The target is a two-component system response regulator from Rhodospirillales.

Target sequence: MAKTILVIEHNKLHLKLFNDILQANSFNTVLTSDERKAIELAKAHYPDLIIMGIRMPSLSDLDTTKLIKSEDDLKEIPIIAVTALTMKDDERNICDSGCDAYIKKPISVVPFIKTIQDFLR

Starting minibinder: PPSLLLRLFRSFRAVLREEIREVAERKAERGGSEEGRREDREDRRNVRENRALAAELGRAVRREQ

A model of the two together, with the target as the first chain:
Amino acid sequence: MAKTILVIEHNKLHLKLFNDILQANSFNTVLTSDERKAIELAKAHYPDLIIMGIRMPSLSDLDTTKLIKSEDDLKEIPIIAVTALTMKDDERNICDSGCDAYIKKPISVVPFIKTIQDFLR
Amino acid sequence: PPSLLLRLFRSFRAVLREEIREVAERKAERGGSEEGRREDREDRRNVRENRALAAELGRAVRREQ
């Protein structure tokens, strides 16, 4: 069965690209540009992995990650953070939110897919 | 309706153009520190790889058409 990936990304160009890459690699996708819908969508679909676009200094993106990890039925779902921000404090805050991996933009497509596949193995 | 490959190519190209602009902005805002130079090298490598992928996708789209 095809794995399902929930993608949360505010930039609609990047959201479309992530969707197209994932569909080209035979993943099912659930998409949102609004992080406030992340828990609702995760509970409606129980995805196998979550991609979270992080926009700093957006505390709501990090809070959403923490909320997902605090839910007993969602906390085991791997979360990969994707962001353009590279300051040391940003990386620490992303790690402290409970994200399982961090990918810096601009993404490299092959490593992006390999990271996802490693978590879904 | 456009094929999945054509959609991927178009969306990839649009994002790549945006990312090239953003990389240039980040470089202009960075100082000359070793950390900044390392980040610049990583950005350039990623853009170079993505440009090569865009060229491959474009060739694949032309073969489908």
């Amino acid at each position: 069965m095809a794995k399902t990936i929930l993608v949360i990304e505010h930039n609609k160009l990047h959201l479309k690209l992530f969707n197209d890459i994932l569909q080209a690699n035979s993943f099912n996708t659930v998409l949102t540009s609004d992080e406030r819908k992340a828990i609702e969508l995760a509970k409606a679909h129980y995805p196998d992995l979550i991609i979270m676009g992080i926009r700093m200094p957006s505390l709501s993106d990090l809070d959403t990650t923490k909320l997902i990890k605090s839910e007993d039925d969602l906390k085991e779902i791997p979360i990969i953070a994707v962001t353009a921000l590279t300051m040391k404090d940003d990386e620490r805050n992303i790690c402290d939110s409970g994200c399982d991996a961090y990918i810096k933009k601009p993404i490299s497509v092959v490593p992006f897919i390999k990271t996802i596949q490693d978590f879904l193995r | 309706p456009p094929s999945l490959l054509l959609r991927l190519f178009r969306s990839f190209r649009a994002v790549l153009r945006e990312e090239i602009r953003e990389v240039a902005e980040r470089k202009a805002e960075r100082g000359g520190s070793e950390e900044g130079r390392r980040e610049d090298r990583e950005d350039r490598r990623n853009v170079r790889e993505n440009r090569a992928l865009a060229a491959e996708l474009g060739r694949a789209v032309r073969r489908e058409q």

Every structure and binding outcome here is a computed prediction, untested by experiment.

## Design 1: R26K

R26, in the binder's first helix, sits near the target's K104, another positive charge. Adding R26K to the binder should make binding tighter, according to the prediction, and the replacement is kept.

The lysine rests against the target's T86 and hydrogen-bonds to the backbone of its K105, while the binder's D43 and V47 settle against the target's P106. The gain may come from trading a repulsion for a closer fit along this loop.

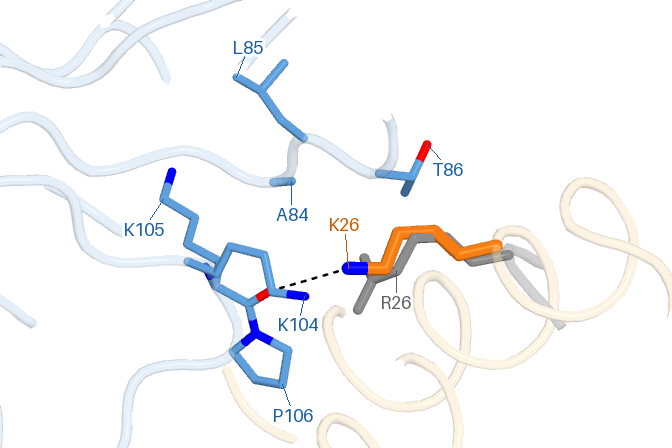
R26K near the target's T86, K104, K105 and P106, with the old side chain in gray, the new one in orange and target residues in blue. In every panel, a dashed line is a polar contact in that particular model; the text follows the consensus of the predictions, so the two can differ.

## Design 2: L6A/R13L/K26R

The binder's L6 and R13, in the first helix, have no lasting contact with the target, while K26 touches the target's T86 and K105. The predicted outcome leaves the complex about as stable as before, so the best design so far stands.

Neither A6 nor L13 of the binder engages the target. R26 again approaches the target's K104, whose salt bridge passes from the binder's E42 to D43. Restoring arginine costs nothing evident here, so lysine's advantage may depend on the surrounding sequence.

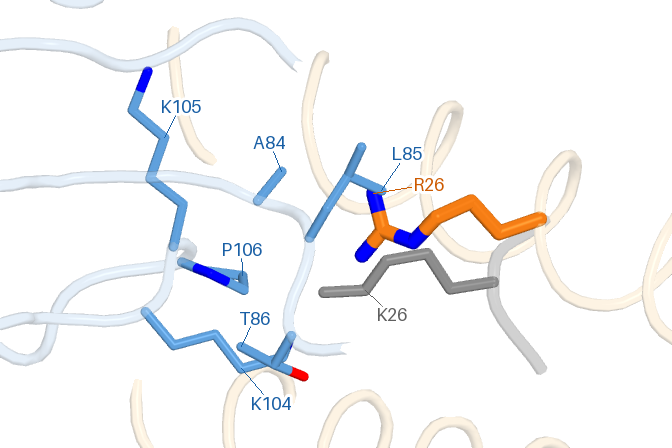
K26R beside the target's A84 to T86 and K104 to P106.

## Design 3: R7S/V15I/E49N

The binder's R7 forms a salt bridge with the target's D20 and a hydrogen bond with its Q23, close to its K16. V15 nestles among the target's L13, H14 and L17, and E49, in the second helix, hydrogen-bonds to the target's S108. Per the model, R7S/V15I/E49N probably lowers affinity sharply, and it is dropped.

The binder can no longer be placed reliably. Shorter side chains may lose the polar links, or isoleucine may crowd the space valine fills, but these effects cannot be separated.

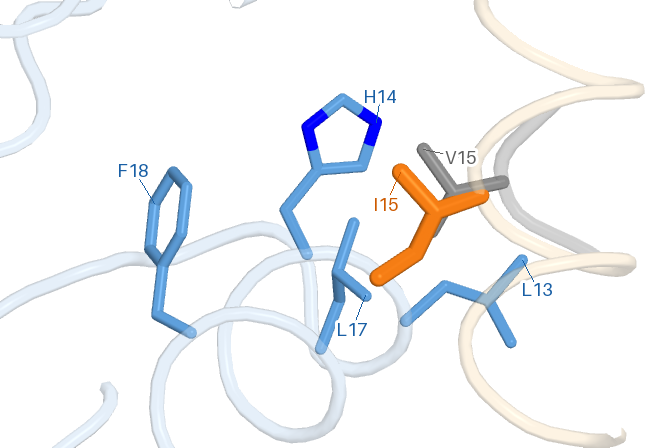
V15I laid onto the earlier design's pose, with the target's L13, H14, L17 and F18.

## Design 4: E42D

E42, in the binder's second helix, makes a salt bridge with the target's K104. Predicted binding after E42D is weaker, so glutamate stays.

Aspartate keeps the bridge, and the binder's E39 even gains a hydrogen bond to the target's T86. The contacts do not explain this loss.

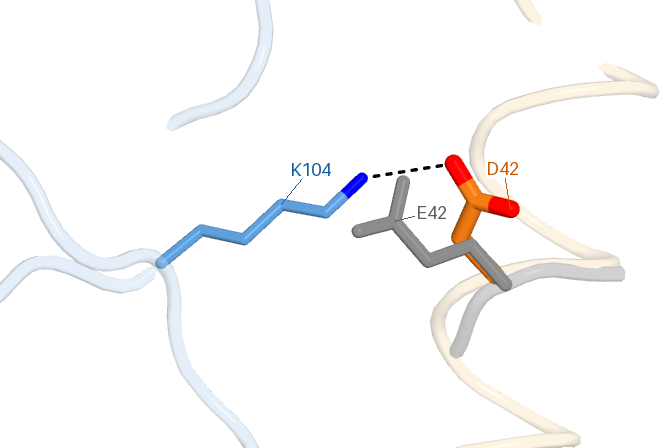
E42D next to the target's K104.

## Design 5: F12Y

F12, in the binder's first helix, lies against the target's L17 and V109. In the model, F12Y seems to hurt binding badly, and it is discarded.

No dependable binding arrangement emerges. Tyrosine adds only a hydroxyl group, which suggests that this hydrophobic spot lacks either the room for it or a hydrogen-bond partner to repay its burial.

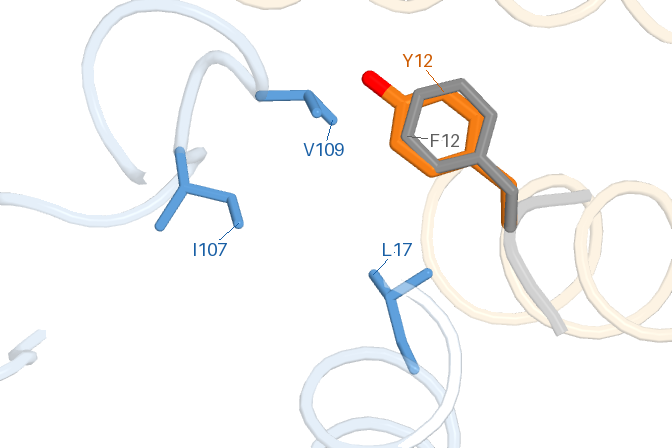
F12Y with the target's L17, I107 and V109.

## Design 6: R30E/E39V/D43E

The binder's R30 and E39 graze the target's T86, with E39 also brushing its K104, and D43 leans on the target's P106. Adding these replacements is expected to make binding little different, and they are not kept.

E30 has no regular partner, V39 skims the target's T86, and E43 still meets its P106. The binder's E35 picks up the target's M87 and K88 backbone, but the binder's R38 nears the positive K104 of the target. Gains and penalties may cancel.

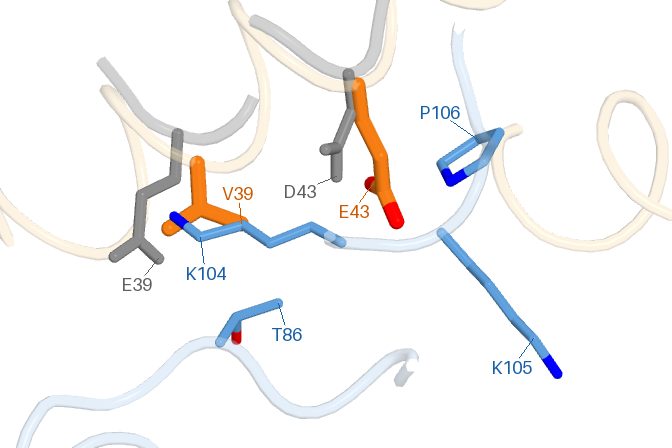
D43E and E39V near the target's T86, K104, K105 and P106.

## Design 7: E42Q

This replacement removes the charge that pairs the binder's E42 with the target's K104. The computed outcome of E42Q leaves the complex's stability essentially unchanged, and E42 stays.

Glutamine makes no persistent contact, so the salt bridge looks dispensable, as exposed ones often are. Since aspartate keeps the bridge and fares worse, side-chain length or helix preference may matter more here than charge.

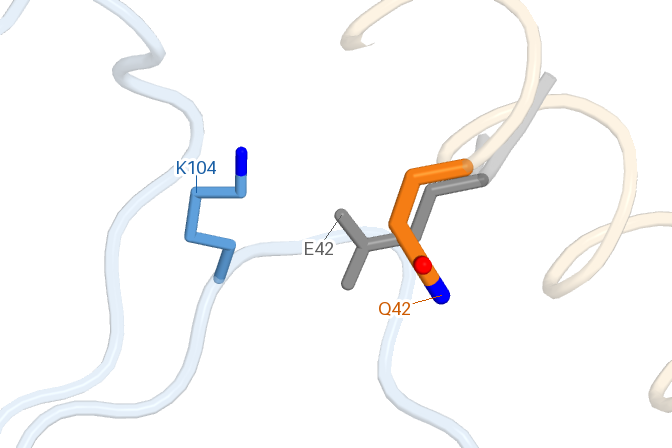
E42Q next to the target's K104.

## Design 8: S11F/V47I/N50F

The binder's S11 fits against the target's K16 and L17 and hydrogen-bonds to its D20. In the second helix, V47 touches the target's P106, and N50 hydrogen-bonds to the backbone of its I107. Per the model, S11F/V47I/N50F probably cuts affinity severely, and it is set aside.

The binder's position becomes uncertain. Phenylalanine cannot make either side-chain hydrogen bond and needs far more room, a plausible problem at binder positions 11 and 50 alike.

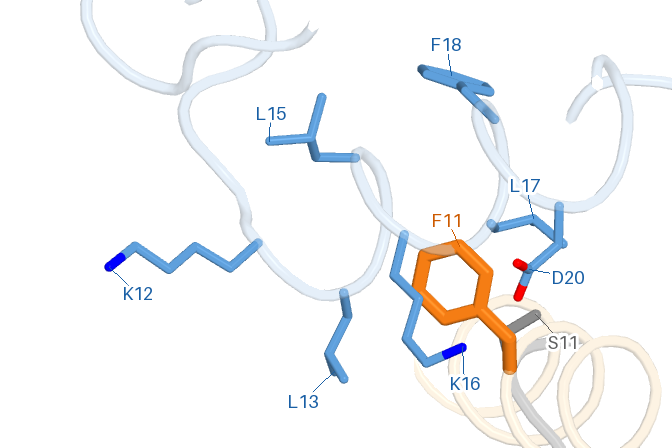
S11F laid onto the earlier design's pose, with target residues including K16, L17 and D20.

## Design 9: F12L/K26R/E39Q

The binder's F12 contacts the target's L17 and V109, K26 holds the target's T86 and K105 backbone, and E39 only brushes the target's T86 and K104. Predicted binding after F12L/K26R/E39Q is much stronger, and this becomes the best design so far.

L12 keeps contact with the target's L17, R26 lightly meets its A84, K105 and P106, and Q39 hydrogen-bonds to its T86. The target's K104 swaps its salt bridge from the binder's E42 to D43. The binder's N46 now touches the target's S108, and N50 adds a hydrogen bond to the target's V109 backbone. A smaller residue at position 12 might let the second helix seat better, but no replacement can be credited alone.

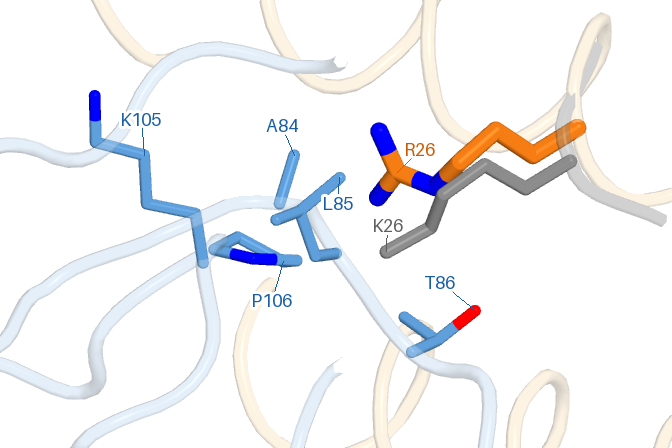
K26R with the target's A84, L85, T86, K105 and P106.

## Design 10: A55R

A55, in the binder's second helix, has no regular contact with the target. In the model, A55R seems binding-neutral, and alanine stays.

Arginine finds no partner either, probably because the position lies outside the interface.

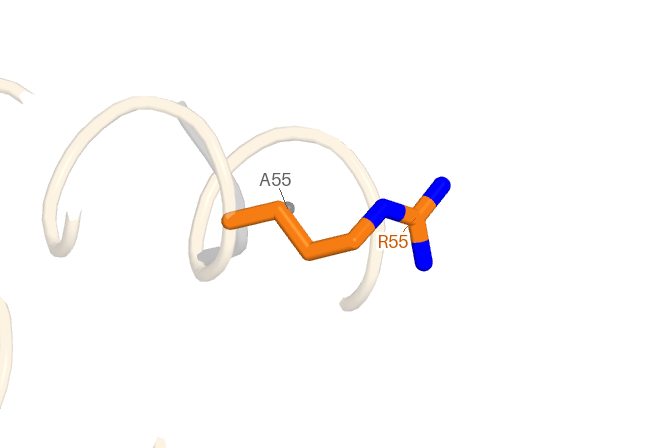
A55R, with no target residue close enough to be drawn.

## Design 11: L8R/S11Y/Q39N

The binder's L8 rests on the target's D20 and I21, S11 sits against the target's K16, L17 and D20, and Q39 hydrogen-bonds to the target's T86. Adding L8R/S11Y/Q39N should make binding far weaker, by the prediction, and it is dropped.

The model cannot settle on a placement. Arginine brings charge to a partly hydrophobic contact, and asparagine shortens the reach of position 39. This is also another steep loss with an aromatic at position 11, which suggests crowding without proving it.

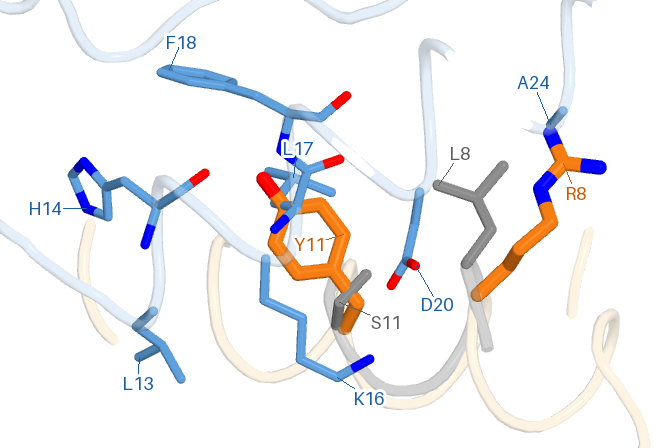
S11Y and L8R laid onto the earlier design's pose, with target residues including K16, L17, D20 and A24.

## Design 12: L4T/L8F/L53Y

The binder's L4 touches the target's Q23, L8 meets the target's D20 and I21, and L53 covers the target's V109. The modelled outcome is a complex of about the same stability, so the leucines stay.

T4 shifts to the target's A24, F8 spreads across its L17, D20, I21 and A24, and Y53 reaches its V109 and V110. Binder positions 8 and 53 appear to have room for rings, though broader contact brings no net gain in this combination.

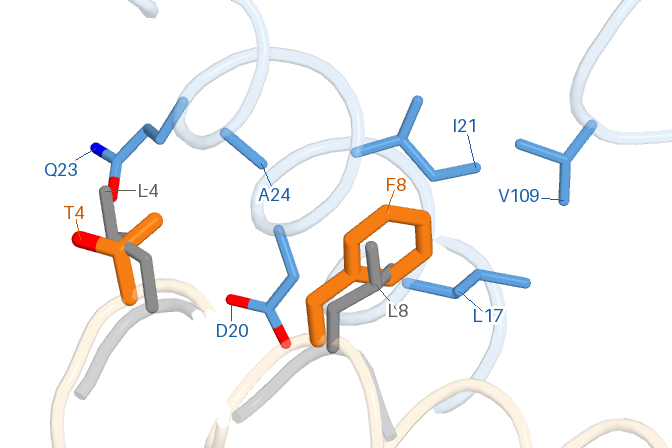
L8F and L4T with the target's L17, D20, I21, Q23, A24 and V109.

## Design 13: R30L/D43Y/N46M

The binder's R30 lies near the target's K104, while D43 forms a salt bridge with that lysine and touches the target's P106. N46 hydrogen-bonds to that proline's backbone and rests against it and the target's S108. Per the model, R30L/D43Y/N46M probably lowers affinity greatly, and it is not kept.

L30 has no lasting contact. Y43 and M46 still touch the target's P106, but their predecessors' polar bonds are gone, as is the bridge from the binder's R7 to the target's D20. Hydrophobic contact seems a poor substitute, even with the binder's E42 taking over the target's K104.

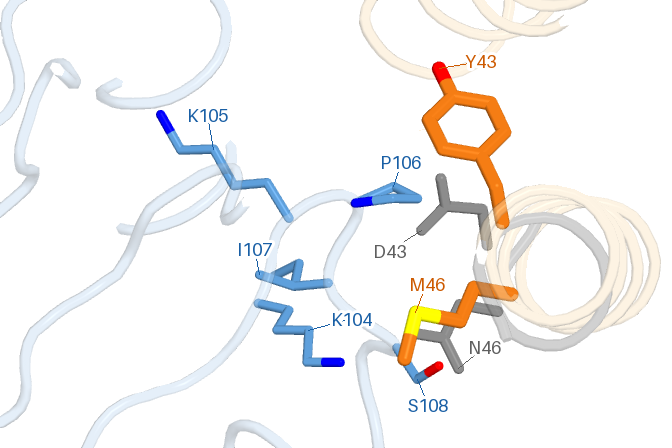
N46M and D43Y along the target's K104 to S108.

## Design 14: L4I/V15A/E35T

The binder's L4 meets the target's Q23, V15 sits among the target's L13, H14 and L17, and E35 has no consistent partner. Computed binding after L4I/V15A/E35T is much weaker, so the best design so far stands.

The binder docks differently, with I4 on the target's A24, A15 reaching only its L13, and T35 still free. Alanine may be too small to anchor the first helix, although that change is not tested alone.

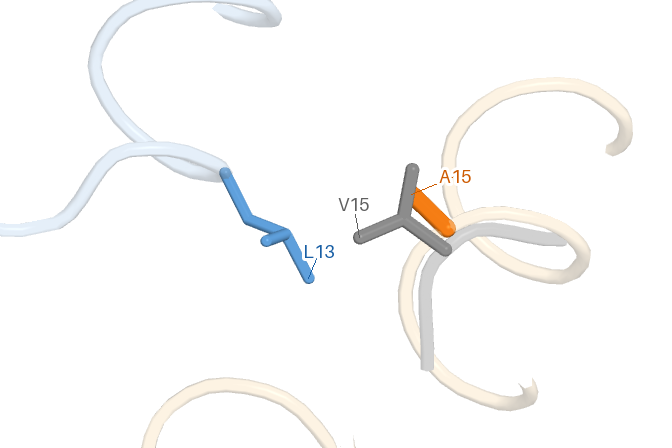
V15A near the target's L13, with the old binder laid onto the new pose.

## Design 15: L6A

The binder's L6 makes no sustained contact with the target. Modelled on its own, L6A seems to have little effect on binding, and leucine stays.

Alanine is equally uninvolved, consistent with a position that faces away from the interface.

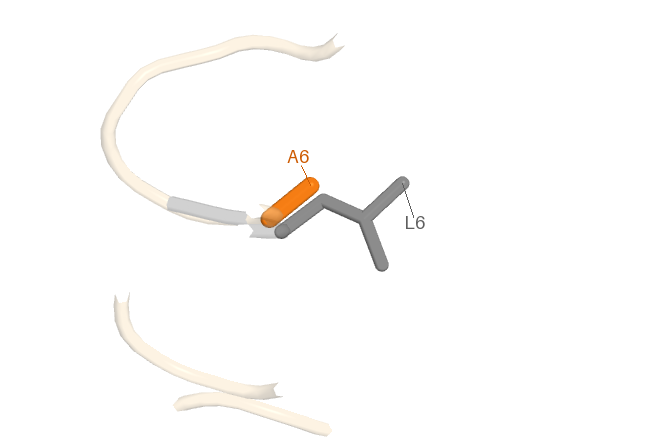
L6A, with no target residue near enough to be shown.

## Design 16: N50D

The binder's N50 hydrogen-bonds to the target's backbone at I107 and V109. Adding N50D is predicted to make binding far weaker, and asparagine is retained.

The binder adopts another pose, in which D50 hydrogen-bonds to the target's N11 and H14 and touches its L13. Asparagine's amide can both donate and accept hydrogen bonds, whereas charged aspartate only accepts, so it probably cannot satisfy the same stretch of backbone.

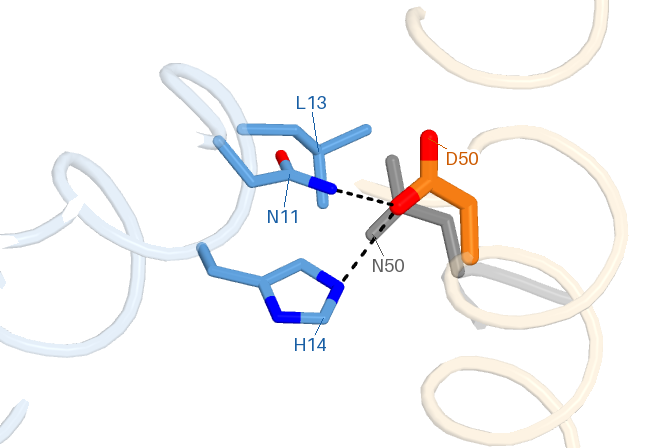
N50D with the target's N11, L13 and H14, the old binder laid onto the new pose.

## The overall best design

Design 9 is the overall best, with a confidently modelled interface and far better predicted binding than the start. Because position 26 returns to arginine, its net change is just F12L/E39Q.

Final sequence: PPSLLLRLFRSLRAVLREEIREVAERKAERGGSEEGRRQDREDRRNVRENRALAAELGRAVRREQ

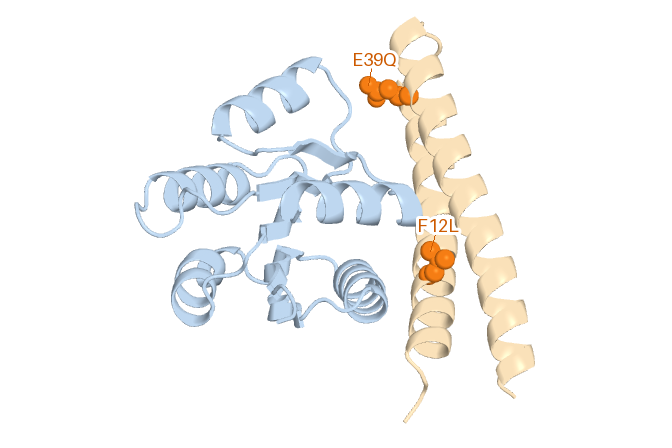
The whole final complex, with the target in pale blue, the binder in pale orange and the side chains changed by F12L/E39Q as orange spheres.

## What this target wants

The predictions favor a first helix that fits closely against the target's helix from L13 to Q23. The binder's L8, L12 and V15 supply hydrophobic contact, its R7 and small S11 engage the target's D20, and its E18 hydrogen-bonds to the target's N11 and H14. Tyrosine at position 12 is strongly disfavored. Aromatics at 11 and resizing V15 also look risky, though that evidence comes from combined replacements.

On the second helix, the predictions favor polar side chains matched to the target's loops. The clearest case is the amide of N50 against the target's I107 and V109 backbone, where aspartate should be avoided. The favored arrangement also pairs the binder's N46, Q39 and D43 with the target's P106 backbone, T86 and K104, respectively, while the binder's hydrophobic V47 and L53 cover the target's P106 and V109.

Binder position 42 tolerates glutamine better than aspartate, positions 8 and 53 appear to accept aromatics, and the replacements tried at 6 and 55 offer no predicted gain.